The target is the Spy/CpxP family protein refolding chaperone of Rivihabitans pingtungensis.

Target sequence, whose residues carry no prefix: MGHHAMMDPAKVDARLDKLKTDLKLTSAQQGAWQRYAGFVREQAKQHREQFDKMREQTPPAHAPERLERMSEHMQLRMKSLEAMKEETRRFYDGLSESQKATFDQAMPQPRQGKRG

Starting antibody Fv, with heavy (H:) and light (L:) chains each numbered sequentially: VH: EVQLQESGPSLVKPSQTLSLTCSVTGDSITRDTWSWIRKFPGNKLEYMGYINRKGSTYYHPSLKSRISITRDTSKNQHYLQLSSVTTEDTATYYCANESKGYWGEGTLVTVSA VL: DIVLTQSPATLSVTPGDSVSLSCRASQSVISFLHWYQQKSHESPRLLIKYAMLLMSGIPSRFSGSGSGTDFTLSINSVETEDFGMYFCQQDLVEPYTFGGGTKLEIK

A model of the two together, with the target as the first chain:
Amino acid sequence: MGHHAMMDPAKVDARLDKLKTDLKLTSAQQGAWQRYAGFVREQAKQHREQFDKMREQTPPAHAPERLERMSEHMQLRMKSLEAMKEETRRFYDGLSESQKATFDQAMPQPRQGKRG
Amino acid sequence: EVQLQESGPSLVKPSQTLSLTCSVTGDSITRDTWSWIRKFPGNKLEYMGYINRKGSTYYHPSLKSRISITRDTSKNQHYLQLSSVTTEDTATYYCANESKGYWGEGTLVTVSA
Amino acid sequence: DIVLTQSPATLSVTPGDSVSLSCRASQSVISFLHWYQQKSHESPRLLIKYAMLLMSGIPSRFSGSGSGTDFTLSINSVETEDFGMYFCQQDLVEPYTFGGGTKLEIK
Repeated sequence: MGHHAMMDPAKVDARLDKLKTDLKLTSAQQGAWQRYAGFVREQAKQHREQFDKMREQTPPAHAPERLERMSEHMQLRMKSLEAMKEETRRFYDGLSESQKATFDQAMPQPRQGKRG
Repeated sequence: EVQLQESGPSLVKPSQTLSLTCSVTGDSITRDTWSWIRKFPGNKLEYMGYINRKGSTYYHPSLKSRISITRDTSKNQHYLQLSSVTTEDTATYYCANESKGYWGEGTLVTVSA
Repeated sequence: DIVLTQSPATLSVTPGDSVSLSCRASQSVISFLHWYQQKSHESPRLLIKYAMLLMSGIPSRFSGSGSGTDFTLSINSVETEDFGMYFCQQDLVEPYTFGGGTKLEIK
């Protein structure tokens, strides 16, 4: 259940500030960081706005339409995740091995265990 | 450096199937999403569809009954087939990769009786 | 379908001028808005991804801004090699769509 924490802009900023500090970025890496961090902030803002709109809307009256709205919401979340994967890879590939370890430690994985 | 090159016929008759090949060098086609885009006379661009890293496809709804995008990973090629063409399908056809936005040179296909 | 409206349709400038090209979406595309350039006799190439991320090898005089529905491509001090067509494209909502383009031409 990490989505709510990722949507709070103050928590997103705090996490990014801590990560930047822990990475000990070189001057050559500052541009890549600014782009990555800017992308993360914008995605979190847009995700929260969409989530808030979803919660404020009257649910569709009929079950098939409710499922369709849920499906549309999930598709947007998947699109955002794919973009995040791409931008994270771009930033990550410019890190040293010790910086990668720091980055990995800062990005805890959500519990997704398939029991099987 | 990834390079893309379209090939296929430049003239197709109405009701026939347009078949184009995109040949890719410099990377494996299994590592990216590969798109087909066409540019009509008058500079209008239409995103026709893609084939992603897993081989799954997306097609523009207006083309869905007529379009097929496939690939051959051993030849590092992907393909566009558009059936039942009309003169409205006359366009320059491009293939492109998603991650870096490189496009092929494009090939003009004219549909004419 | 999301309509992307680019303005102006044509922009005539002298090398050295700074310019801004507009792309307006009919509904929010968040930041899933990308900018392409197609110079005469060349293939399109991606300049900016996700509204503001400059692609590798693209000169720093290019920049992008905006989110939601209003996006801008800026060229600071246009050079002669910059003349050509510029297209915006969205890939948030299927079907994916392009803008009508802005032609940047020499005055």

All structures and binding effects described here are computed predictions, not experimental findings.

How does the L:Tyr50Asp variant compare with the starting design in predicted affinity? It falls short, so the starting design remains the incumbent, the best so far. The change replaces an aromatic ring in CDR-L2 with a short acid. Neither version is placed reliably on the target, so contacts cannot explain the loss.

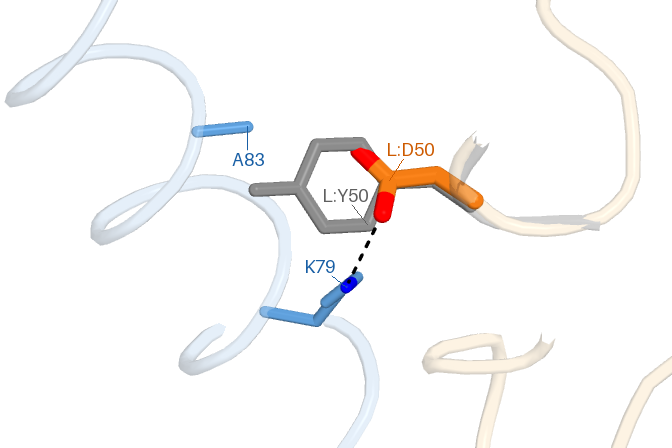
L:Tyr50Asp near Lys79 and Ala83, with the old binder laid onto the new pose, the old side chain gray, the new one orange and target residues blue. Throughout, dashed lines are the polar contacts of just the one model drawn; the text goes by what most predictions agree on, which may be fewer bonds.

Is the L:Ile30Arg variant expected to be a poorer binder than the incumbent? No, it is predicted to be about equivalent, and the change is not kept. Whether this CDR-L1 side chain is branched and hydrophobic or long and positive, the binding geometry stays uncertain.

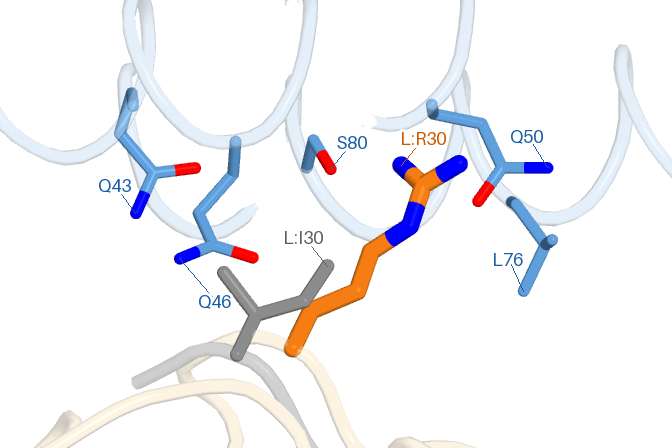
L:Ile30Arg with target residues Gln43, Gln46, Gln50, Leu76 and Ser80.

Would L:Leu92Asp likely compromise the binder's hold on the target? Yes, the predicted hold weakens, and leucine stays. Trading a hydrophobic CDR-L3 side chain for a charge may remove useful packing surface, but without a dependable pose for either design this is conjecture.

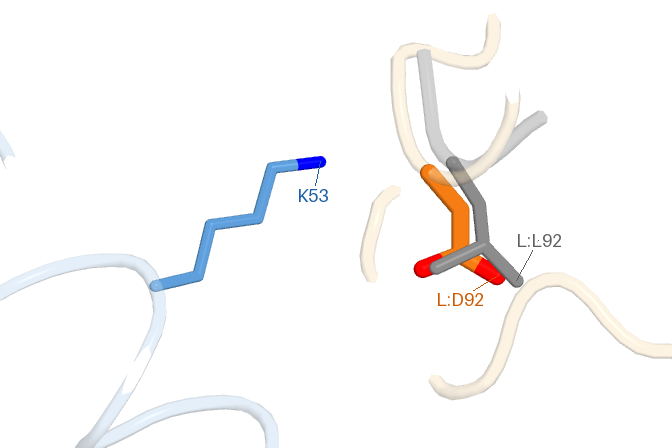
L:Leu92Asp near the target's Lys53, with the old binder laid onto the new pose.

What is H:Ser99Arg likely to do to binding? It is predicted to enhance it, and the variant becomes the incumbent. The binder now settles into a credible pose, in which this CDR-H3 arginine just grazes Glu86. Attraction to that acid may help, but no salt bridge appears, and so faint a contact does not fully explain the gain.

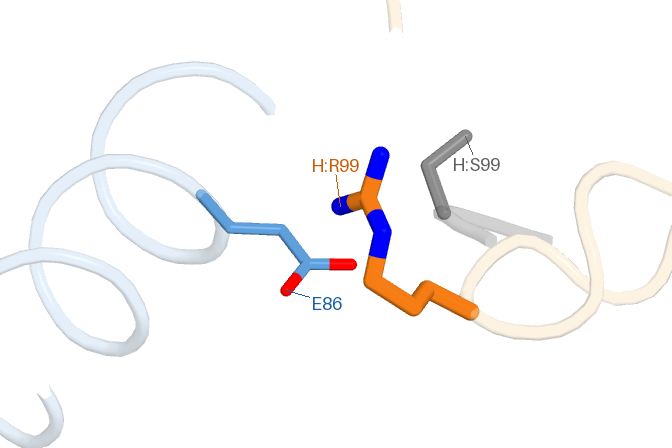
H:Ser99Arg near the target's Glu86, with the old binder laid onto the new pose.

With L:Ser31Met and L:Met55Glu together, would the binder hold the target more firmly? Yes, more firmly by prediction, and both changes carry forward. In CDR-L1, L:Ser31 only brushes Gln43 and Gln46, whereas the longer, nonpolar methionine rests against Phe39 and Gln43. In CDR-L2, L:Met55 scarcely reaches Arg35 and Arg90, whereas glutamate forms salt bridges with both.

The framework residue L:Lys49 also gains a salt bridge to Glu87, though it comes close to those same positive arginines. Both changes make chemical sense, and this step cannot divide the credit between them.

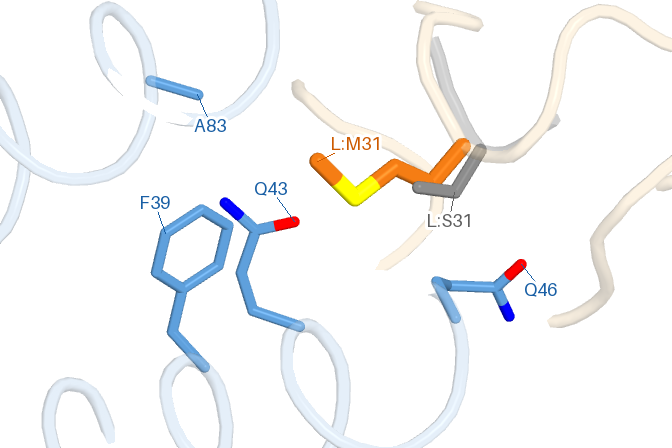
L:Ser31Met with target residues Phe39, Gln43, Gln46 and Ala83.

How does the L:Phe32Tyr variant compare with the incumbent in modelled affinity? It outperforms the incumbent and takes its place. Phenylalanine at this CDR-L1 position lies against Lys79. Tyrosine keeps that contact and adds both packing and a hydrogen bond with the target's His47. Nearby, L:Met31 gains contact with Glu42, and L:Asp91 forms a salt bridge with Lys79. The hydroxyl plausibly adds a polar anchor without sacrificing the ring, although the neighbours may share in the gain.

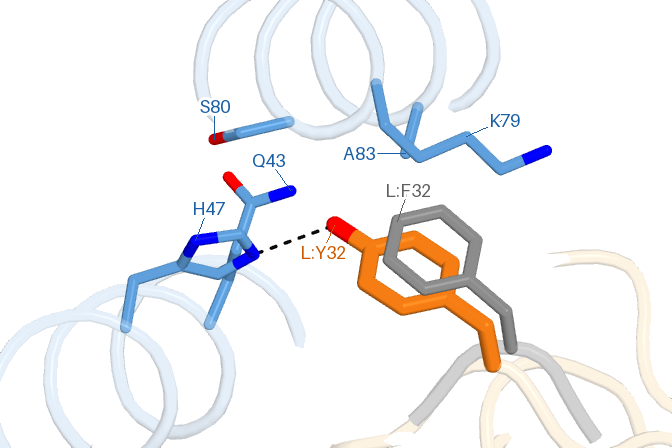
L:Phe32Tyr with target residues Gln43, His47, Lys79, Ser80 and Ala83.

Is a variant with L:Tyr32Asp and L:Lys49Ile a poorer binder than the incumbent? Yes, it is predicted to be far poorer, and both changes are dropped. In the incumbent, L:Tyr32 engages His47 and Lys79, while L:Lys49 bridges to Glu86 and Glu87 despite the nearby Arg35 and Arg90. With the ring and the positive charge both gone, the model no longer finds a reliable pose. Either loss could be responsible.

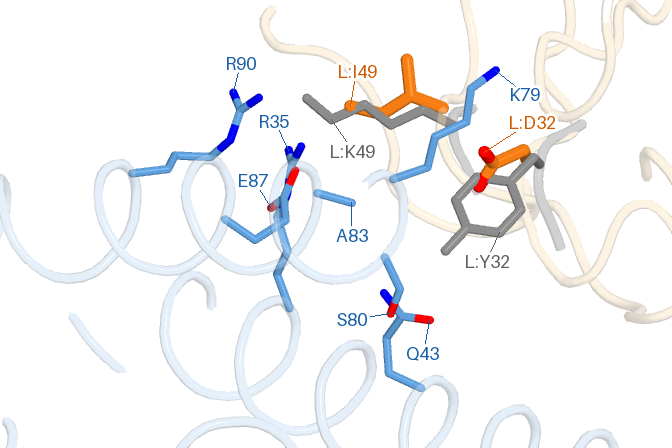
L:Lys49Ile and L:Tyr32Asp with target residues including Arg35, Lys79, Glu87 and Arg90.

Would L:Lys49Tyr alone likely compromise the hold? Yes, the predicted hold suffers severely, so lysine stays. Here a single framework change is enough to leave the pose uncertain. Tyrosine would ease repulsion from Arg35 and Arg90, but it cannot replace the salt bridges to Glu86 and Glu87. Since the isoleucine variant also lacks the charge, this incumbent probably depends on those bridges.

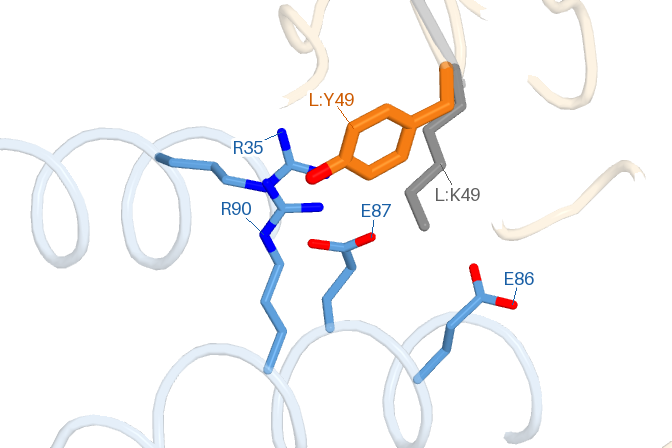
L:Lys49Tyr laid onto the earlier design's pose, beside Arg35, Glu86, Glu87 and Arg90.

What is L:Tyr32Gln likely to do to binding? It is predicted to diminish it, and tyrosine is retained. Glutamine loses the hydrogen bond and packing with His47 and only skims Lys79 and Ala83. Elsewhere, L:Met31 leaves Gln46, and both L:Lys49 and L:Tyr50 lose their interactions with Glu87. New contacts from L:Ser67 to Glu42 and Gln46, and from L:Leu92 to Leu76, apparently do not compensate. A flexible polar side chain seems a poor substitute for a broad, rigid ring here.

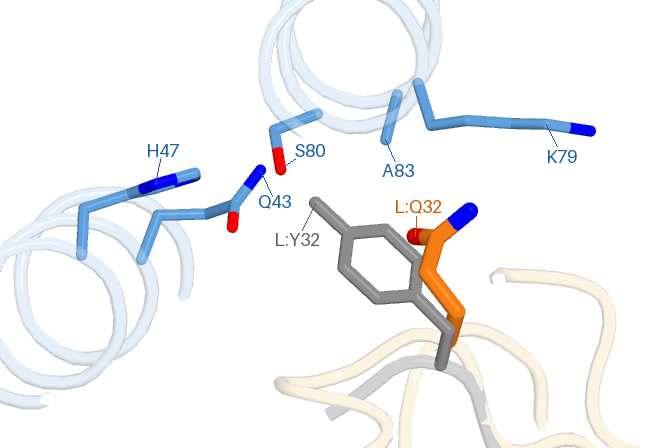
L:Tyr32Gln with target residues Gln43, His47, Lys79, Ser80 and Ala83.

Given H:Arg99Ser and L:Met52Lys, would the binder grip the target more firmly? Yes, the computed grip is firmer, and this pair makes the new incumbent. In CDR-L2, L:Met52 lies against Gly38 and Glu42. Lysine still packs against Glu42 and adds a salt bridge to it, although the target's Lys45 is close. The restored H:Ser99 makes only glancing contact with Glu86 and Arg90, much as the arginine does with Glu86.

Other charges rearrange too. H:Arg53 gains a salt bridge to Glu86 while nearing Arg89, and H:Asp32 approaches the like-charged Glu86. L:Lys49 loses its bridges to Glu86 and Glu87, along with its closeness to Arg35. The new pairing with Glu42 is an appealing explanation, but this step does not isolate it.

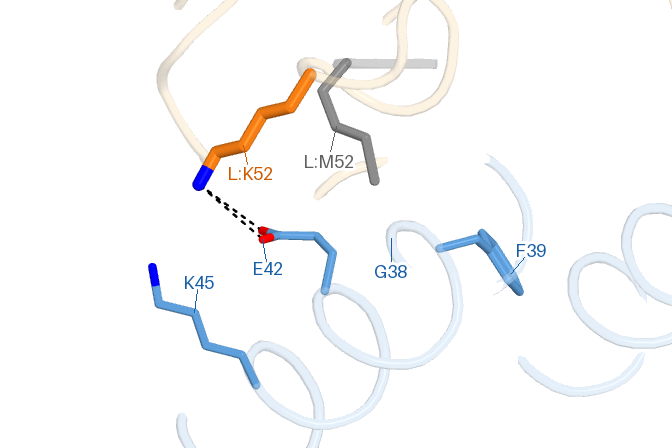
L:Met52Lys with target residues Gly38, Phe39, Glu42 and Lys45.

How does a variant with L:Leu54Ser and L:Leu92Val compare with the incumbent in predicted affinity? It matches it closely, and neither change is kept. In CDR-L2, the slight contact of L:Leu54 with Arg35 gives way to a backbone hydrogen bond. In CDR-L3, L:Leu92 sits against Leu76 and Lys79, while the shorter valine merely brushes Leu76. From this step alone, the two effects could be cancelling or could both be small.

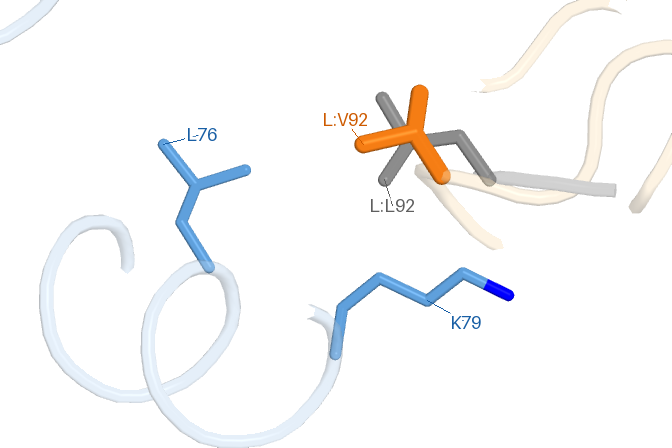
L:Leu92Val with target residues Leu76 and Lys79.

Is the L:Lys52Glu variant a poorer binder than the incumbent? Yes, the model predicts a poorer binder, so lysine stays. Reversing the charge replaces the salt bridge to Glu42 with two acids side by side. H:Arg53 also loses its bridge to Glu86, while H:Ser99 gains packing against Glu86 and L:Leu53 against Arg35. The target's Lys45 might have favored an acid here, but the result suggests that Glu42 is the neighbour that matters more.

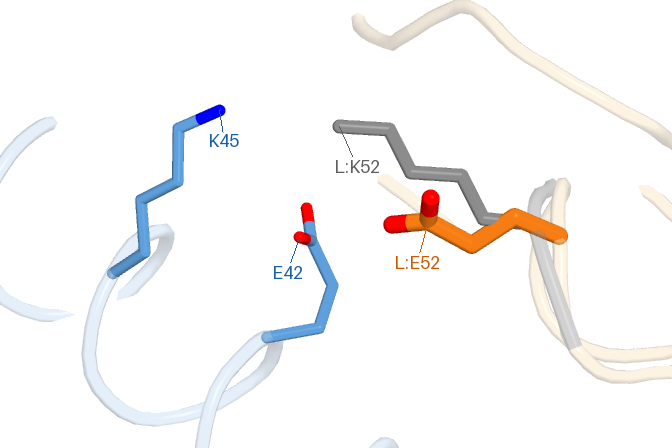
L:Lys52Glu with target residues Glu42 and Lys45.

Would L:Leu54Ser by itself likely compromise the hold? Probably not; the predicted hold stays about the same, and the incumbent stands. The backbone hydrogen bond to Arg35 again replaces a marginal contact. It brings no clear benefit, perhaps because such a bond largely replaces one made with water.

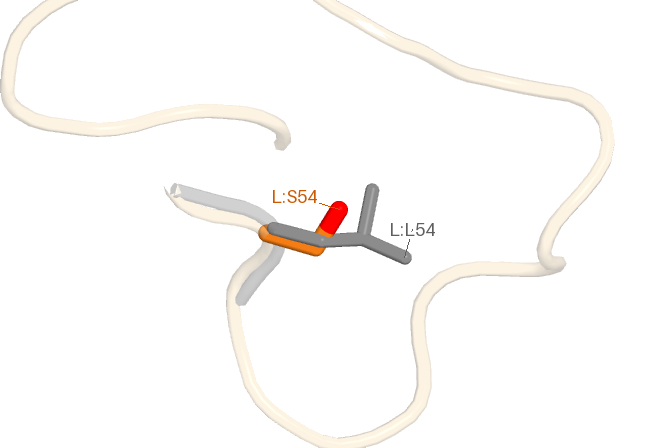
L:Leu54Ser, with no target residue close enough to be drawn.

What are L:Tyr50His and L:Glu55Phe together likely to do to binding? They are predicted to diminish it greatly, and both are discarded. L:Tyr50 spreads across Phe39, Ala83 and Glu87, whereas the smaller histidine keeps only Phe39. Phenylalanine at L:55 gives up the salt bridges to Arg35 and Arg90 and hardly meets either residue. The bridge from H:Arg53 to Glu86 disappears as well. Lost packing and lost charge pairing may both contribute, in unknown shares.

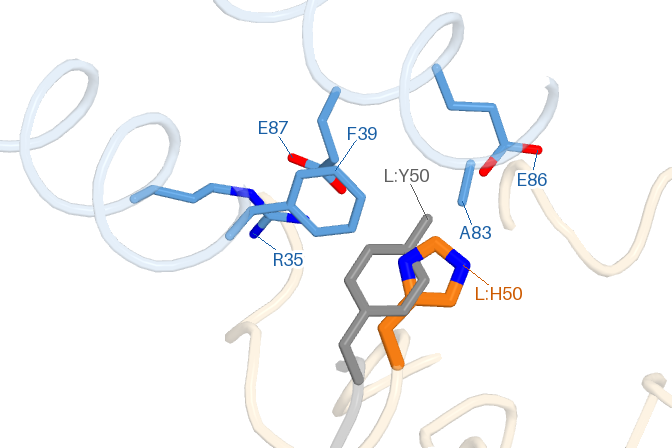
L:Tyr50His with target residues Arg35, Phe39, Ala83, Glu86 and Glu87.

If it carried H:Ser99Lys and L:Val93Lys, would the binder hold on more firmly? No, it is expected to hold about as firmly as before, and neither change is adopted. Lysine at H:99 only grazes Glu86, and L:93 in CDR-L3 makes no lasting target contact as either residue. H:Arg53 loses its bridge to Glu86 and trades proximity to Arg89 for proximity to Lys85, while L:Leu92 loses its packing against Leu76. The contacts do not show why these losses cost so little.

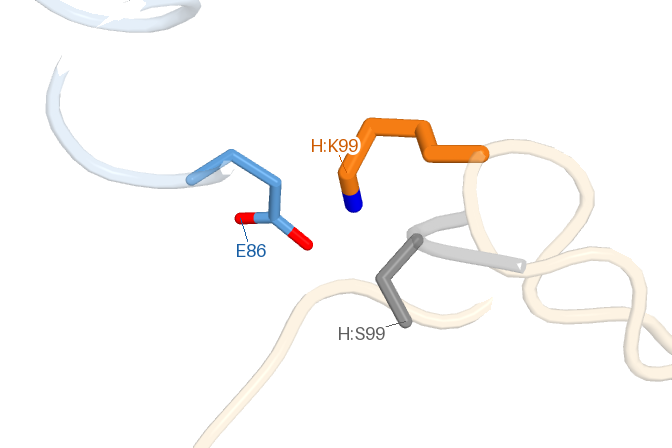
H:Ser99Lys with the target's Glu86.

How does L:Leu92Val alone compare with the incumbent in computed affinity? It is a close match, and leucine stays. Valine reduces the packing against Leu76 and Lys79 to light touches, so a snug fit here appears dispensable. With L:Leu54Ser also neutral alone, their combined result looks like two small effects rather than a cancellation.

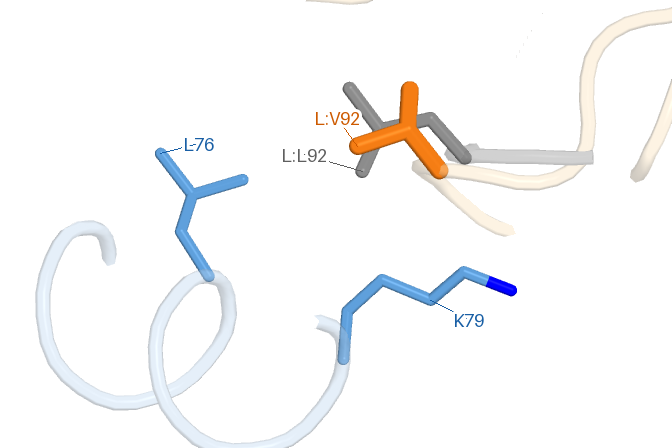
L:Leu92Val beside the target's Leu76 and Lys79.

The best design overall is the incumbent from the tenth step: VH: EVQLQESGPSLVKPSQTLSLTCSVTGDSITRDTWSWIRKFPGNKLEYMGYINRKGSTYYHPSLKSRISITRDTSKNQHYLQLSSVTTEDTATYYCANESKGYWGEGTLVTVSA VL: DIVLTQSPATLSVTPGDSVSLSCRASQSVIMYLHWYQQKSHESPRLLIKYAKLLESGIPSRFSGSGSGTDFTLSINSVETEDFGMYFCQQDLVEPYTFGGGTKLEIK

It differs from the start by L:Ser31Met, L:Phe32Tyr, L:Met52Lys and L:Met55Glu, with the heavy chain back at its original sequence. It is predicted to bind far better than the starting design, through a confidently modelled interface.

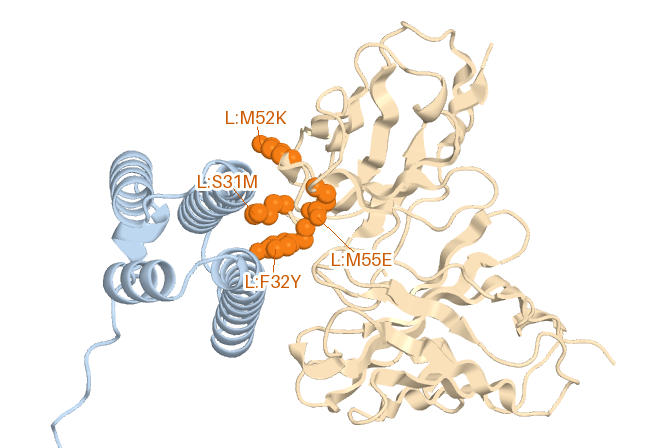
The final complex, with the target pale blue, the binder pale orange and side chains that differ from the start as orange spheres.

The predictions favor a binder whose light chain covers the target's helices with nonpolar and aromatic side chains and pairs with the surrounding charges. For packing, L:Met31, L:Tyr50 and L:Leu53 gather around Phe39, while L:Ile30 and L:Leu92 meet Leu76, with valine tolerated at L:92. Tyrosine is the favored residue at L:32, although in the final model it retains only its packing against Lys79.

For charge pairing, the predictions favor an acid at L:55 facing Arg35 and Arg90, and a base at L:52 facing Glu42, though each arrives alongside another change. L:Asp91 pairs with Lys79, and the heavy chain adds H:Arg53 bridging to Glu86 and H:Lys100 resting on Arg90, but these three positions are never varied.

The changes to avoid are acids at L:50, L:52 or L:92, removal of the ring at L:32, and the combination of histidine at L:50 with phenylalanine at L:55. L:Lys49 is safest kept, since both variants replacing it fare far worse, even though its salt bridges are absent from the final model. Serine at L:54, or lysines at H:99 and L:93 together, offer no predicted gain.